The target is a response regulator from Phenylobacterium sp., or possibly one domain of it. The binding site pairs a largely hydrophobic helix face with neighbouring loops that mix polar and nonpolar side chains.

Target sequence: MPASATPSSAAPAPASPTVVLVDDDVALLQALRFALEIDGFRVVTCETGEQLVEIPLPAEACLVIDFRLSGLDGLAALDDLRRRGVTLPAILITSYASPALHARARCAQAVVLEKPLLGDVLTTCIREVLAPG

Starting design, a 90-residue minibinder: NKRDNLTREELQRGSERLWAEMMEIAKRLVAEFRADGPSDAEILELAKQLLAAAREAQAQFVREGDYEEALEAFKRAARRALERERRKLQ

Structure prediction before any mutation:
């Protein structure tokens, strides 16, 4: 029963939040990783949807997935994870979010962000989906 | 204004390309600064200033559509940030 006790004031300093970042554009992937690390995140990277579904995932993380991947697309990879019981919050990044894409993302329980990702919009969204409540 | 000559797709692709190029430059400047012997906190401070400069330059590109001007604006701000942080080491 995880919620029955008062919060402990002696909790250790929180570990850096983890982002699992998936994009087959390696230059962009590494550029996004660098920026997220500056913003205080621990970053795990995948270049394919196949890698995402094969790696051991952290218990606490935000998935940040580009929709257009070579091979298994980003929502197909997320659907596979959901079928296996993965409940990590997920952000889907796309160039254009059609109504059909929004419907698929909603079914996969993913927040949609449209490119270009300006300012701190990605960091803000990651913090929002990781926040309690 | 060069923005008017770009499609939405060209703007998105240009923004991504600009970001990747600025982050490669930022990585090199951080590596140069690391060789000067700063603490981890001092390295992080430079990196934060470079990220802020990159975000401003990307916004400039999206507003104006001029890739080279945005990249040059970033380079100027990045060099000023590096020089400022190097002076603090002395």
């Amino acid at each position: 029963m995880p919620a029955s006790a008062t919060p402990s004031s002696a909790a250790p300093a929180p570990a850096s939040p983890t982002v699992v970042l998936v994009d087959d554009d390696v230059a962009l992937l590494q550029a996004l990783r660098f920026a997220l690390e500056i913003d205080g995140f621990r970053v795990v990277t995948c270049e394919t949807g196949e890698q995402l579904v094969e790696i051991p995932l952290p218990a606490e993380a935000c998935l940040v997935i580009d929709f257009r991947l070579s091979g298994l697309d980003g929502l197909a990879a997320l659907d596979d994870l959901r079928r296996r019981g993965v409940t990590l919050p997920a952000i889907l990044i796309t160039s254009y979010a059609s109504p059909a894409l929004h419907a698929r993302a909603r079914c996969a329980q993913a927040v949609v962000l449209e490119k270009p990702l300006l300012g701190d919009v990605l960091t803000t969204c990651i913090r929002e989906v990781l926040a309690p409540g | 204004n060069k923005r008017d000559n770009l499609t939405r797709e060209e703007l998105q692709r240009g923004s991504e390309r600009l970001w990747a190029e600025m982050m490669e430059i930022a990585k090199r400047l951080v590596a140069e600064f690391r060789a000067d012997g700063p603490s981890d906190a001092e390295i992080l401070e430079l990196a934060k200033q470079l990220l802020a400069a990159a975000r401003e330059a990307q916004a400039q590109f999206v507003r104006e559509g001029d890739y080279e001007e945005a990249l040059e604006a970033f380079k100027r701000a990045a060099r000023r940030a590096l020089e400022r942080e190097r002076r603090k080491l002395q």

All structures here were computed, and every verdict on binding comes from calculation rather than measurement.

At the start, the binder's first helix ran from target Ser95, Glu114 and Lys115 across to target Ala27, Leu28, Ala31, Phe34 and Ala35. Its second helix covered target Ile38, Asp39 and the loop from Leu118 to Asp120. A script chose the substitutions, always in the binder, and each variant was built on and compared with the best design so far.

## Variant 1: Arg34Lys

Arg34Lys brought a large predicted loss, and the complex could no longer be modelled with confidence. Binder Arg34, in the first helix, had made no consistent contact with the target, and lysine kept its positive charge. The contacts do not explain this result.

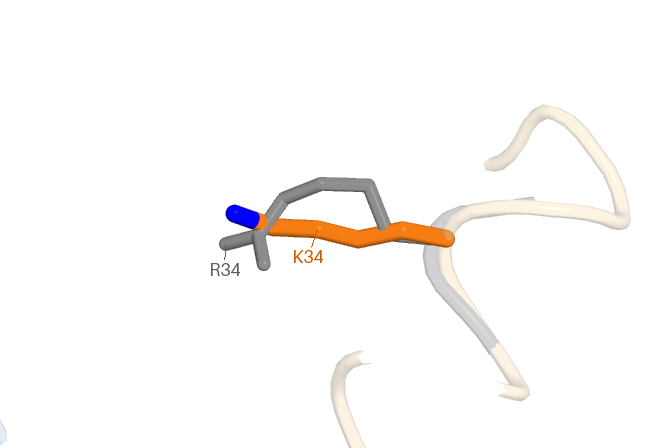
Arg34Lys overlaid on the earlier design's pose, with the old side chain gray and the new one orange; target residues, blue in these close-ups, are too distant to appear. Throughout, dashed lines are the polar contacts of just the one model drawn; a bond that most other predictions lack is treated as absent in the text.

## Variant 2: Arg8Gln/Lys48Glu/Val62Phe

Arg8Gln/Lys48Glu/Val62Phe was a far poorer predicted binder, with no reliable placement on the target. Binder Arg8 had formed a salt bridge with target Glu114 and a hydrogen bond to the backbone of target Ser95. Neutral glutamine cannot form that salt bridge, but the charge reversal near target Ile38 or the bulkier side chain against target Leu118 could also have been responsible.

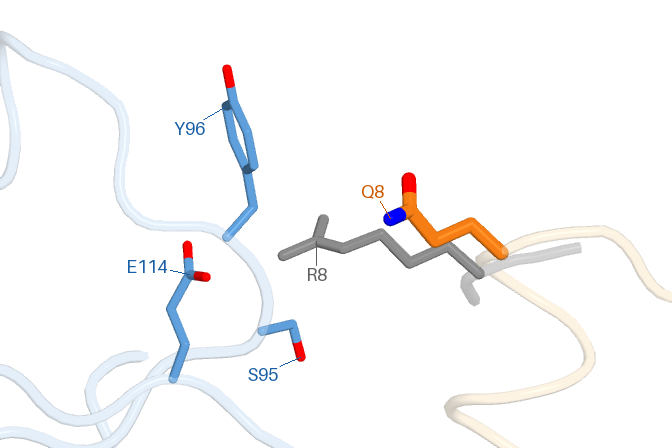
Arg8Gln overlaid on the earlier pose, with target Ser95, Tyr96 and Glu114.

## Variant 3: Val30Ile

Val30Ile raised predicted affinity and was carried forward. Isoleucine adds one carbon to this first-helix position, yet it only grazed target Phe34, as valine had. The new contact came elsewhere, between binder Val62 and target Pro116, so the benefit may have come from a subtle shift in how the binder sat.

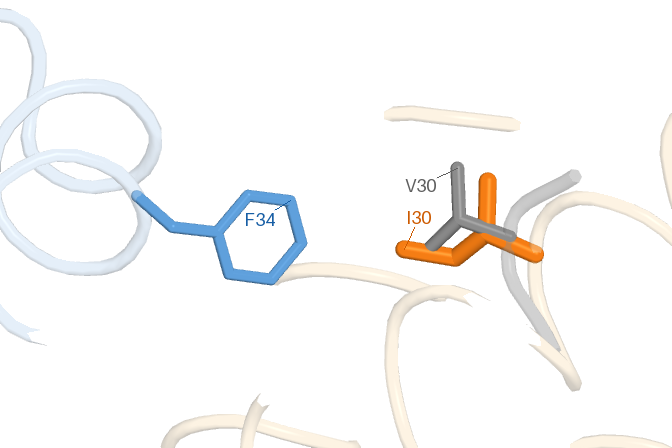
Val30Ile beside target Phe34.

## Variant 4: Glu16Tyr

The predicted effect of Glu16Tyr was negative. Binder Glu16 had rested against target Leu28 and formed a salt bridge with target Lys115, while lying close to the like charge of target Asp25. Tyrosine still packed against Leu28 and Lys115 but gave up the charge, and binder Val62 lost touch with target Pro116. The salt bridge was probably worth more than relief from the repulsion.

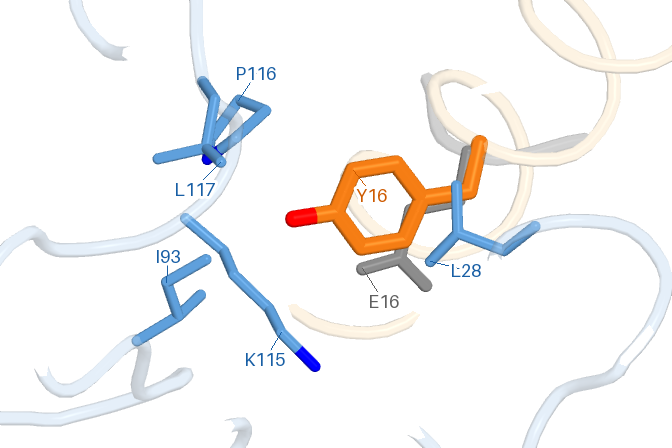
Glu16Tyr among target Leu28, Ile93, Lys115, Pro116 and Leu117.

## Variant 5: Glu16Asp/Ile43Ala/Lys48Arg

Glu16Asp/Ile43Ala/Lys48Arg delivered a large predicted gain and became the best design so far. The shorter Asp16 kept the salt bridge to target Lys115 and the contact with target Leu28, without crowding target Asp25. Binder Ile30 also settled against target Phe34. In the second helix, position 43 stayed off the interface and position 48 still only brushed target Ile38. Keeping the attraction while shedding the repulsion is a plausible explanation, although Glu16Asp was never tried alone.

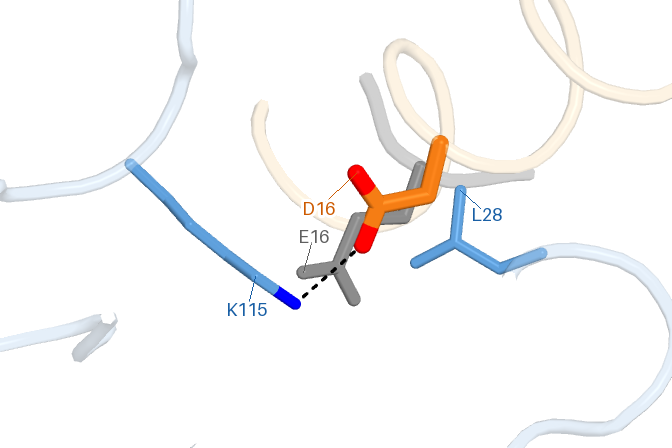
Glu16Asp with target Leu28 and Lys115.

## Variant 6: Ala47Leu

Ala47Leu lowered predicted affinity. Binder Ala47, in the second helix, had sat against target Ile38. Leucine reached target Phe34 as well, but binder Ile30 lost its hold on that ring. The larger side chain seems to have displaced a neighbour in a space that was already adequately filled.

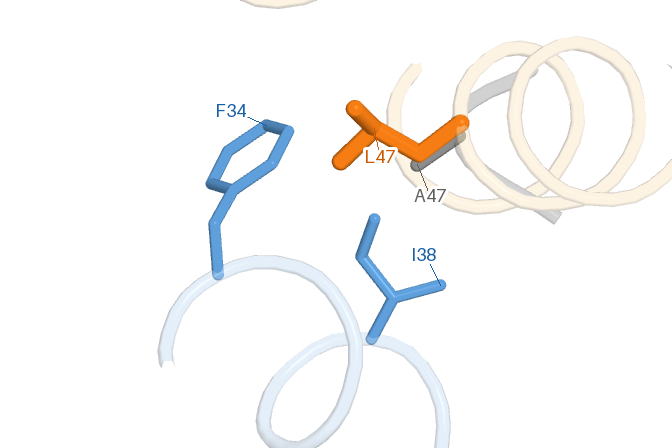
Ala47Leu between target Phe34 and Ile38.

## Variant 7: Trp19Glu/Ala20Leu

Trp19Glu/Ala20Leu was expected to hurt binding badly, and no dependable complex emerged. Binder Trp19 had covered target Ala31 and Ala35, while binder Ala20 touched target Ala27. A carboxylate is costly to bury against methyl groups, which makes Glu19 the likelier cause, though added bulk at position 20 may have contributed.

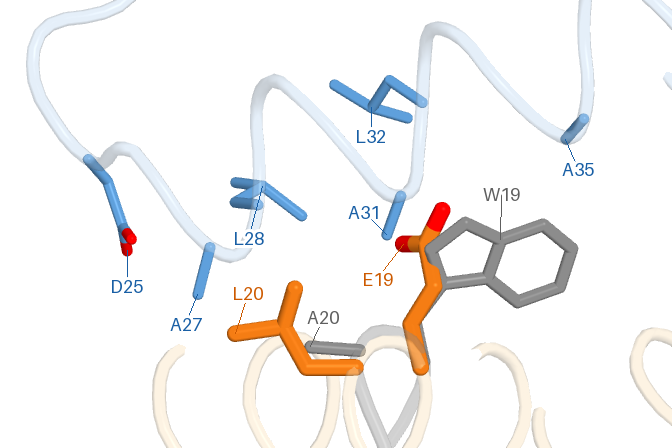
Trp19Glu/Ala20Leu overlaid on the earlier pose, with target Asp25, Ala27, Leu28, Ala31, Leu32 and Ala35.

## Variant 8: Ser15Glu/Gln58Leu/Ala59Ile

Ser15Glu/Gln58Leu/Ala59Ile gave a predicted loss. Locally the packing grew: binder Glu15 met target Pro116, and binder Ile59 joined position 58 against target Leu118. However, binder Trp19 came away from target Ala31 and Ala35, binder Gln12 lost its hydrogen bond to target Lys115, and binder Asp16 neared target Asp25. Extra bulk against the loop may have shifted the first helix out of place.

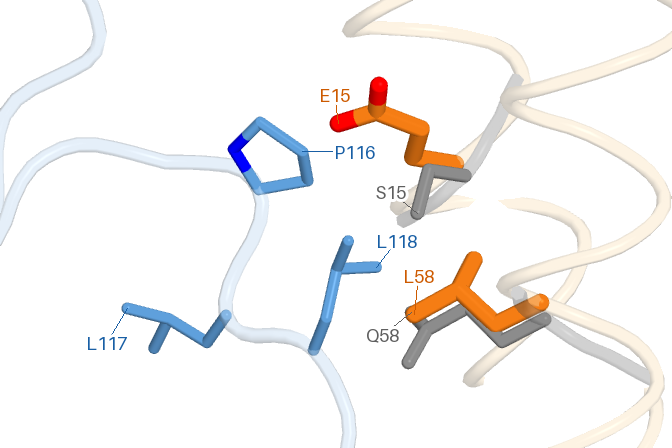
Gln58Leu and Ser15Glu near target Pro116, Leu117 and Leu118.

## Variant 9: Lys27Gln

Lys27Gln left predicted affinity essentially unchanged and was not kept. Glutamine lay against target Phe34 as lysine had, suggesting that this first-helix contact relied on the side chain's carbon stem more than its charge. Binder Gln12 lost its hydrogen bond to the backbone of target Lys115 at no evident cost.

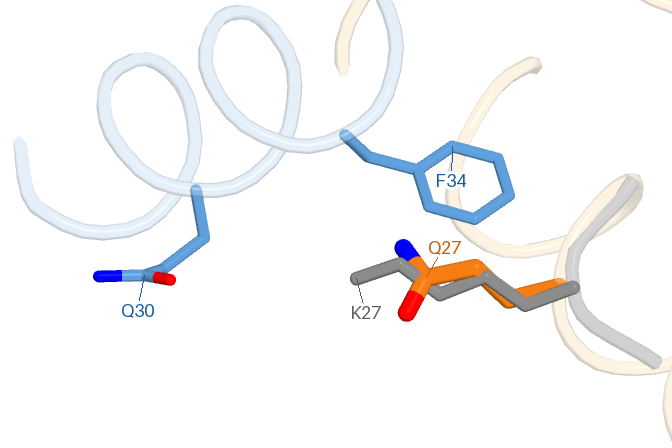
Lys27Gln beside target Gln30 and Phe34.

## Variant 10: Gln12Asp/Ala20Leu/Met23Phe

Gln12Asp/Ala20Leu/Met23Phe was a poorer predicted binder. Binder Gln12 had packed against target Ser95 and Lys115 and hydrogen-bonded to both backbones, whereas the shorter aspartate retained only a hydrogen bond to Ser95. Binder Leu20 additionally reached target Leu28, and binder Phe23 reached target Gln30.

Binder Arg8 and Arg48 gained contacts too, but Trp19 slipped off target Ala31 and Lys27 off target Phe34. Either the shortened side chain or crowding along the helix could account for the loss.

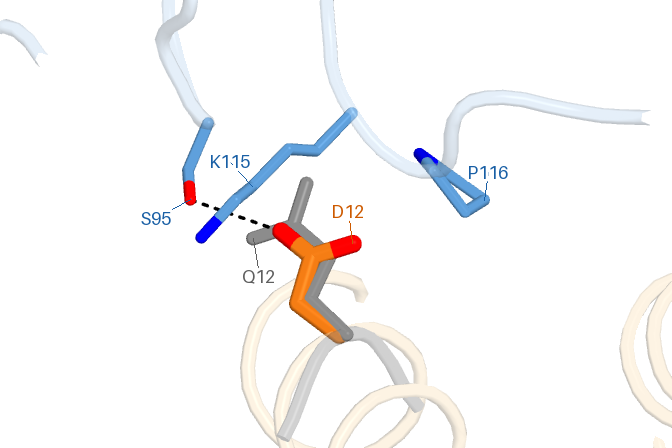
Gln12Asp with target Ser95, Lys115 and Pro116.

## Variant 11: Lys27Arg

Lys27Arg made no appreciable difference to predicted binding, so lysine stayed. Arginine preserved the contact with target Phe34. Together with the glutamine result, this suggested that several long, flexible side chains could serve here.

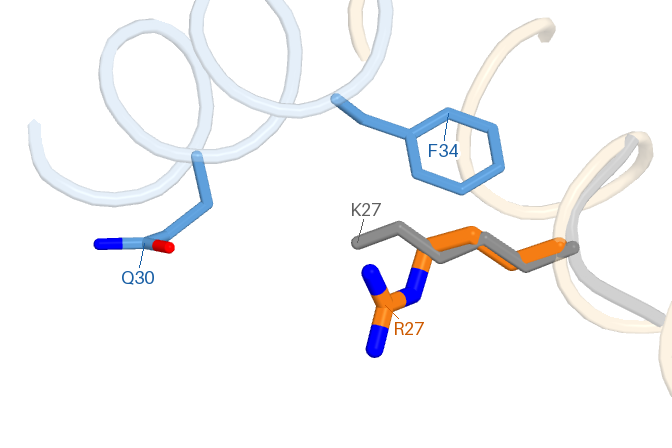
Lys27Arg beside target Gln30 and Phe34.

## Variant 12: Leu44Phe/Ala47Glu/Arg55Tyr

Leu44Phe/Ala47Glu/Arg55Tyr caused a steep predicted loss and left the binding mode uncertain. Binder Arg55 had formed a salt bridge with target Asp39, hydrogen-bonded to the backbone of target Gly119, and packed against Gly119 and Asp120. Tyrosine lacks the positive charge that suits this acidic patch. The other substitutions put a charge and a ring where nonpolar Ala47 and Leu44 had bordered target Ile38, so the blame cannot be assigned to one change.

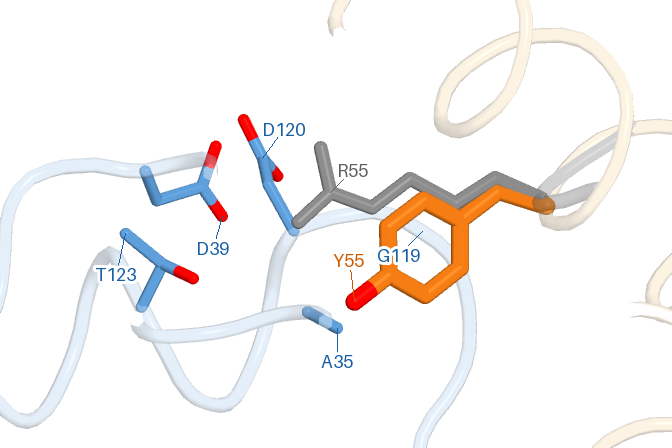
Arg55Tyr overlaid on the earlier pose, with target Ala35, Asp39, Gly119, Asp120 and Thr123.

## Variant 13: Ser15Ala/Ala41Phe/Leu51Met

Ser15Ala/Ala41Phe/Leu51Met was predicted to bind about as well as the best design so far and was not adopted. Binder Met51 kept leucine's contacts with target Ala35 and Ile38 and added target Phe34, while binder Arg8 picked up target Tyr96. Position 15 still only skimmed target Pro116, and position 41 stayed clear of the target. The added contacts brought no net predicted benefit.

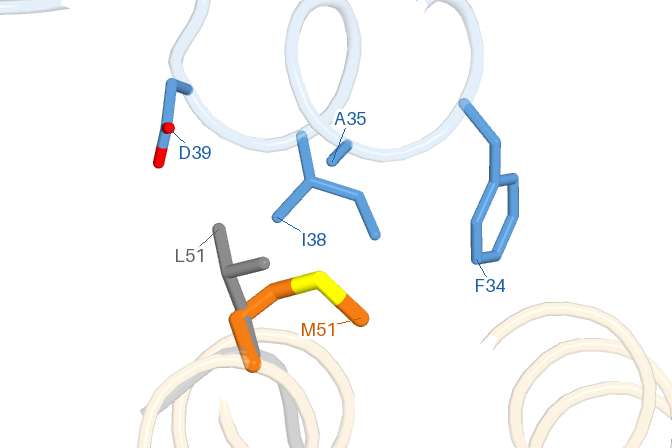
Leu51Met with target Phe34, Ala35, Ile38 and Asp39.

## Variant 14: Lys27Phe/Leu44Val/Gln58Leu

Predicted affinity was much lower with Lys27Phe/Leu44Val/Gln58Leu. Binder Phe27 touched target Gln30 as well as Phe34, Val44 lost leucine's light contact with target Ile38, and Leu58 remained on target Leu118. Binder Ala47 gained target Phe34, and binder Arg8 exchanged its hydrogen bond to target Ser95 for packing against target Tyr96. These modest changes do not readily explain so large a drop.

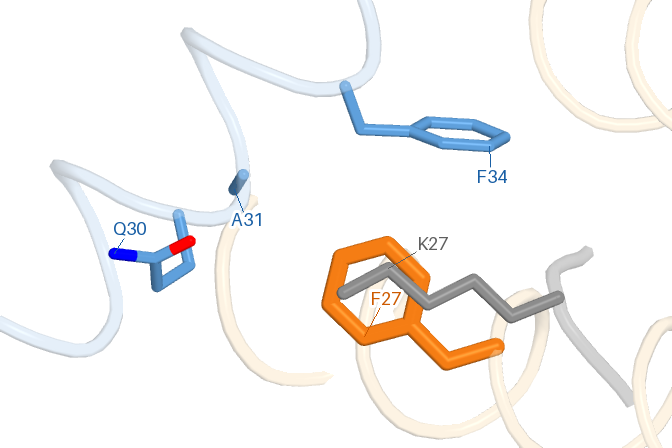
Lys27Phe near target Gln30, Ala31 and Phe34.

## Variant 15: Met23Asp

Met23Asp produced a large predicted loss. Binder Met23 had spanned target Ala31 and Phe34, but aspartate reached only Ala31. Binder Trp19 also lost target Ala35, and binder Asp16 moved close to target Asp25. A short, charged side chain probably both underfilled this hydrophobic patch and paid a penalty for leaving water.

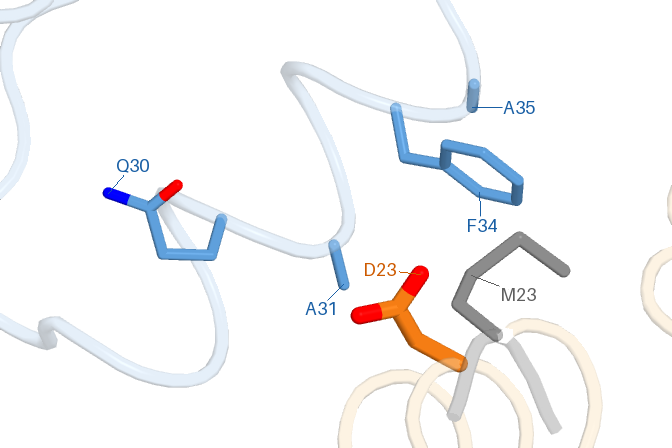
Met23Asp facing target Gln30, Ala31, Phe34 and Ala35.

## Variant 16: Met23Glu/Leu51Ala

The predicted effect of Met23Glu/Leu51Ala was strongly negative, with no trustworthy model of the complex. Glutamate again put an acid where methionine had met target Ala31 and Phe34, while alanine removed most of the side chain that had covered target Ala35 and Ile38. Both changes plausibly weakened the hydrophobic centre of the interface.

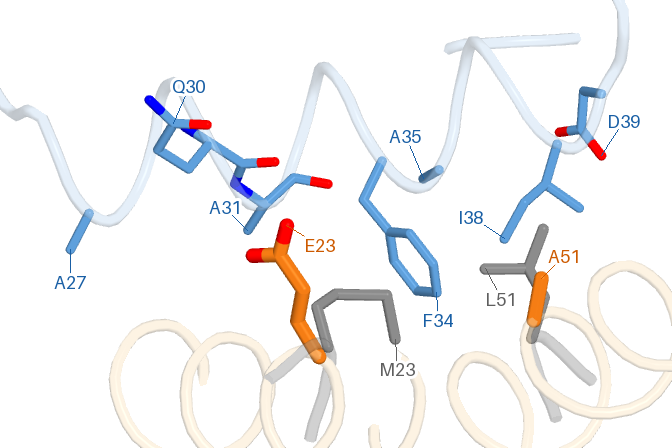
Met23Glu/Leu51Ala overlaid on the earlier pose, with target Ala27, Gln30, Ala31, Phe34, Ala35, Ile38 and Asp39.

## Variant 17: Trp19Phe/Ala35Arg

Trp19Phe/Ala35Arg was a better predicted binder and was carried forward. Binder Phe19 kept tryptophan's contacts with target Ala31 and Ala35 and added target Leu32, so the smaller ring may have fitted this surface more closely. Binder position 35 had no lasting target contact before or after, though an indirect contribution from arginine cannot be excluded.

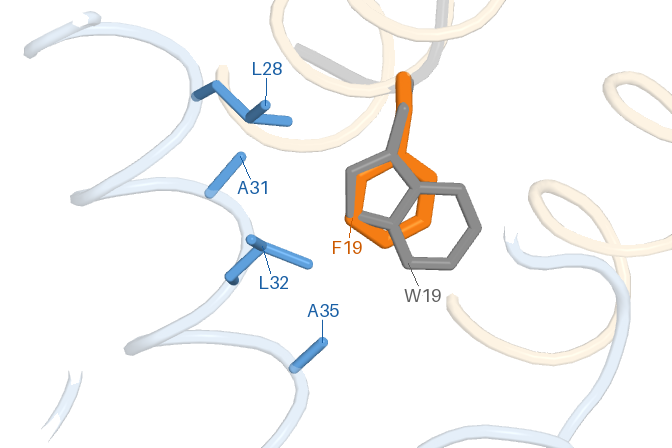
Trp19Phe against target Leu28, Ala31, Leu32 and Ala35.

## Variant 18: Gln12Trp

Gln12Trp was neutral for predicted affinity, and glutamine was retained. Tryptophan gave up the hydrogen bonds to target Ser95 and Lys115 but packed against both and against target Pro116. Binder Asp16 also packed against target Lys115. Broader surface contact apparently compensated for the missing polar bonds.

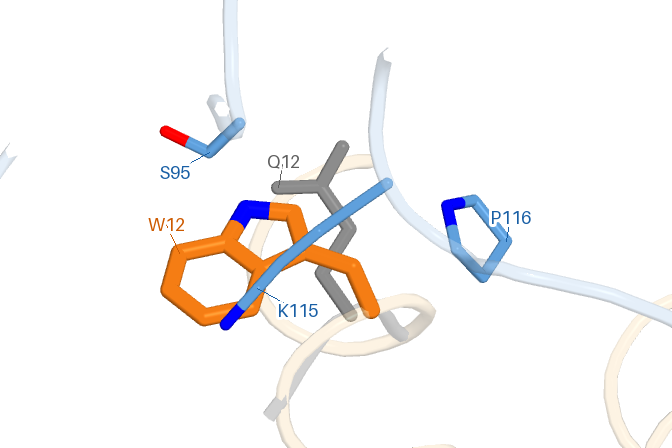
Gln12Trp with target Ser95, Lys115 and Pro116.

## The resulting design

The best design overall was variant 17, which combined Glu16Asp/Trp19Phe/Val30Ile/Ala35Arg/Ile43Ala/Lys48Arg. Its predicted binding was far better than that of the starting design, and its interface was modelled with confidence.

Final sequence: NKRDNLTREELQRGSDRLFAEMMEIAKRLIAEFRRDGPSDAEALELARQLLAAAREAQAQFVREGDYEEALEAFKRAARRALERERRKLQ

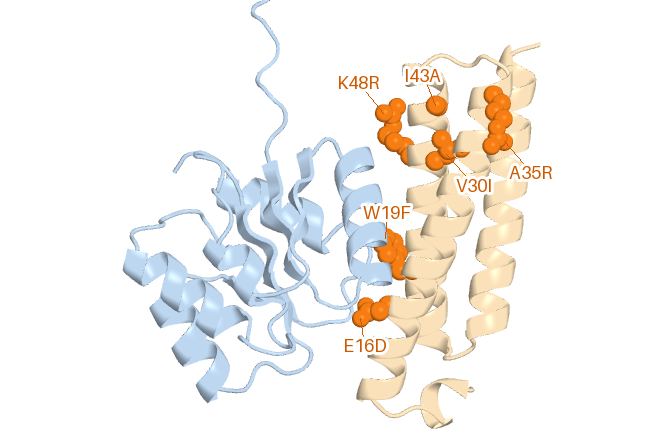
The final complex, with the target pale blue, the binder pale orange and side chains that differ from the start as orange spheres.

## What this target wants

The predictions favored a closely fitted hydrophobic centre. Binder Phe19 covered target Ala31, Leu32 and Ala35, Met23 and Ile30 met target Phe34, and Leu51 lay against target Ala35 and Ile38. Small residues sufficed at binder positions 20 and 47, while Gln58 and Val62 covered target Leu118.

Around that centre, the favored design matched the target's charges: Arg8 for target Glu114, Arg55 for target Asp39, and a short acid at position 16 that reached target Lys115 while avoiding target Asp25. Position 12 accepted either glutamine's hydrogen bonds or tryptophan's packing, and position 27 accepted lysine, arginine or glutamine.

The predictions argued against an acid at binder position 23, tyrosine at 16, leucine at 47 and, for reasons the contacts did not reveal, lysine at 34. Acids at 19 and 47 and removal of either salt-bridging arginine also looked unfavorable, though these were tried only in combination. Added bulk often gained one contact at the expense of another, so the predictions favored side chains sized to the space available.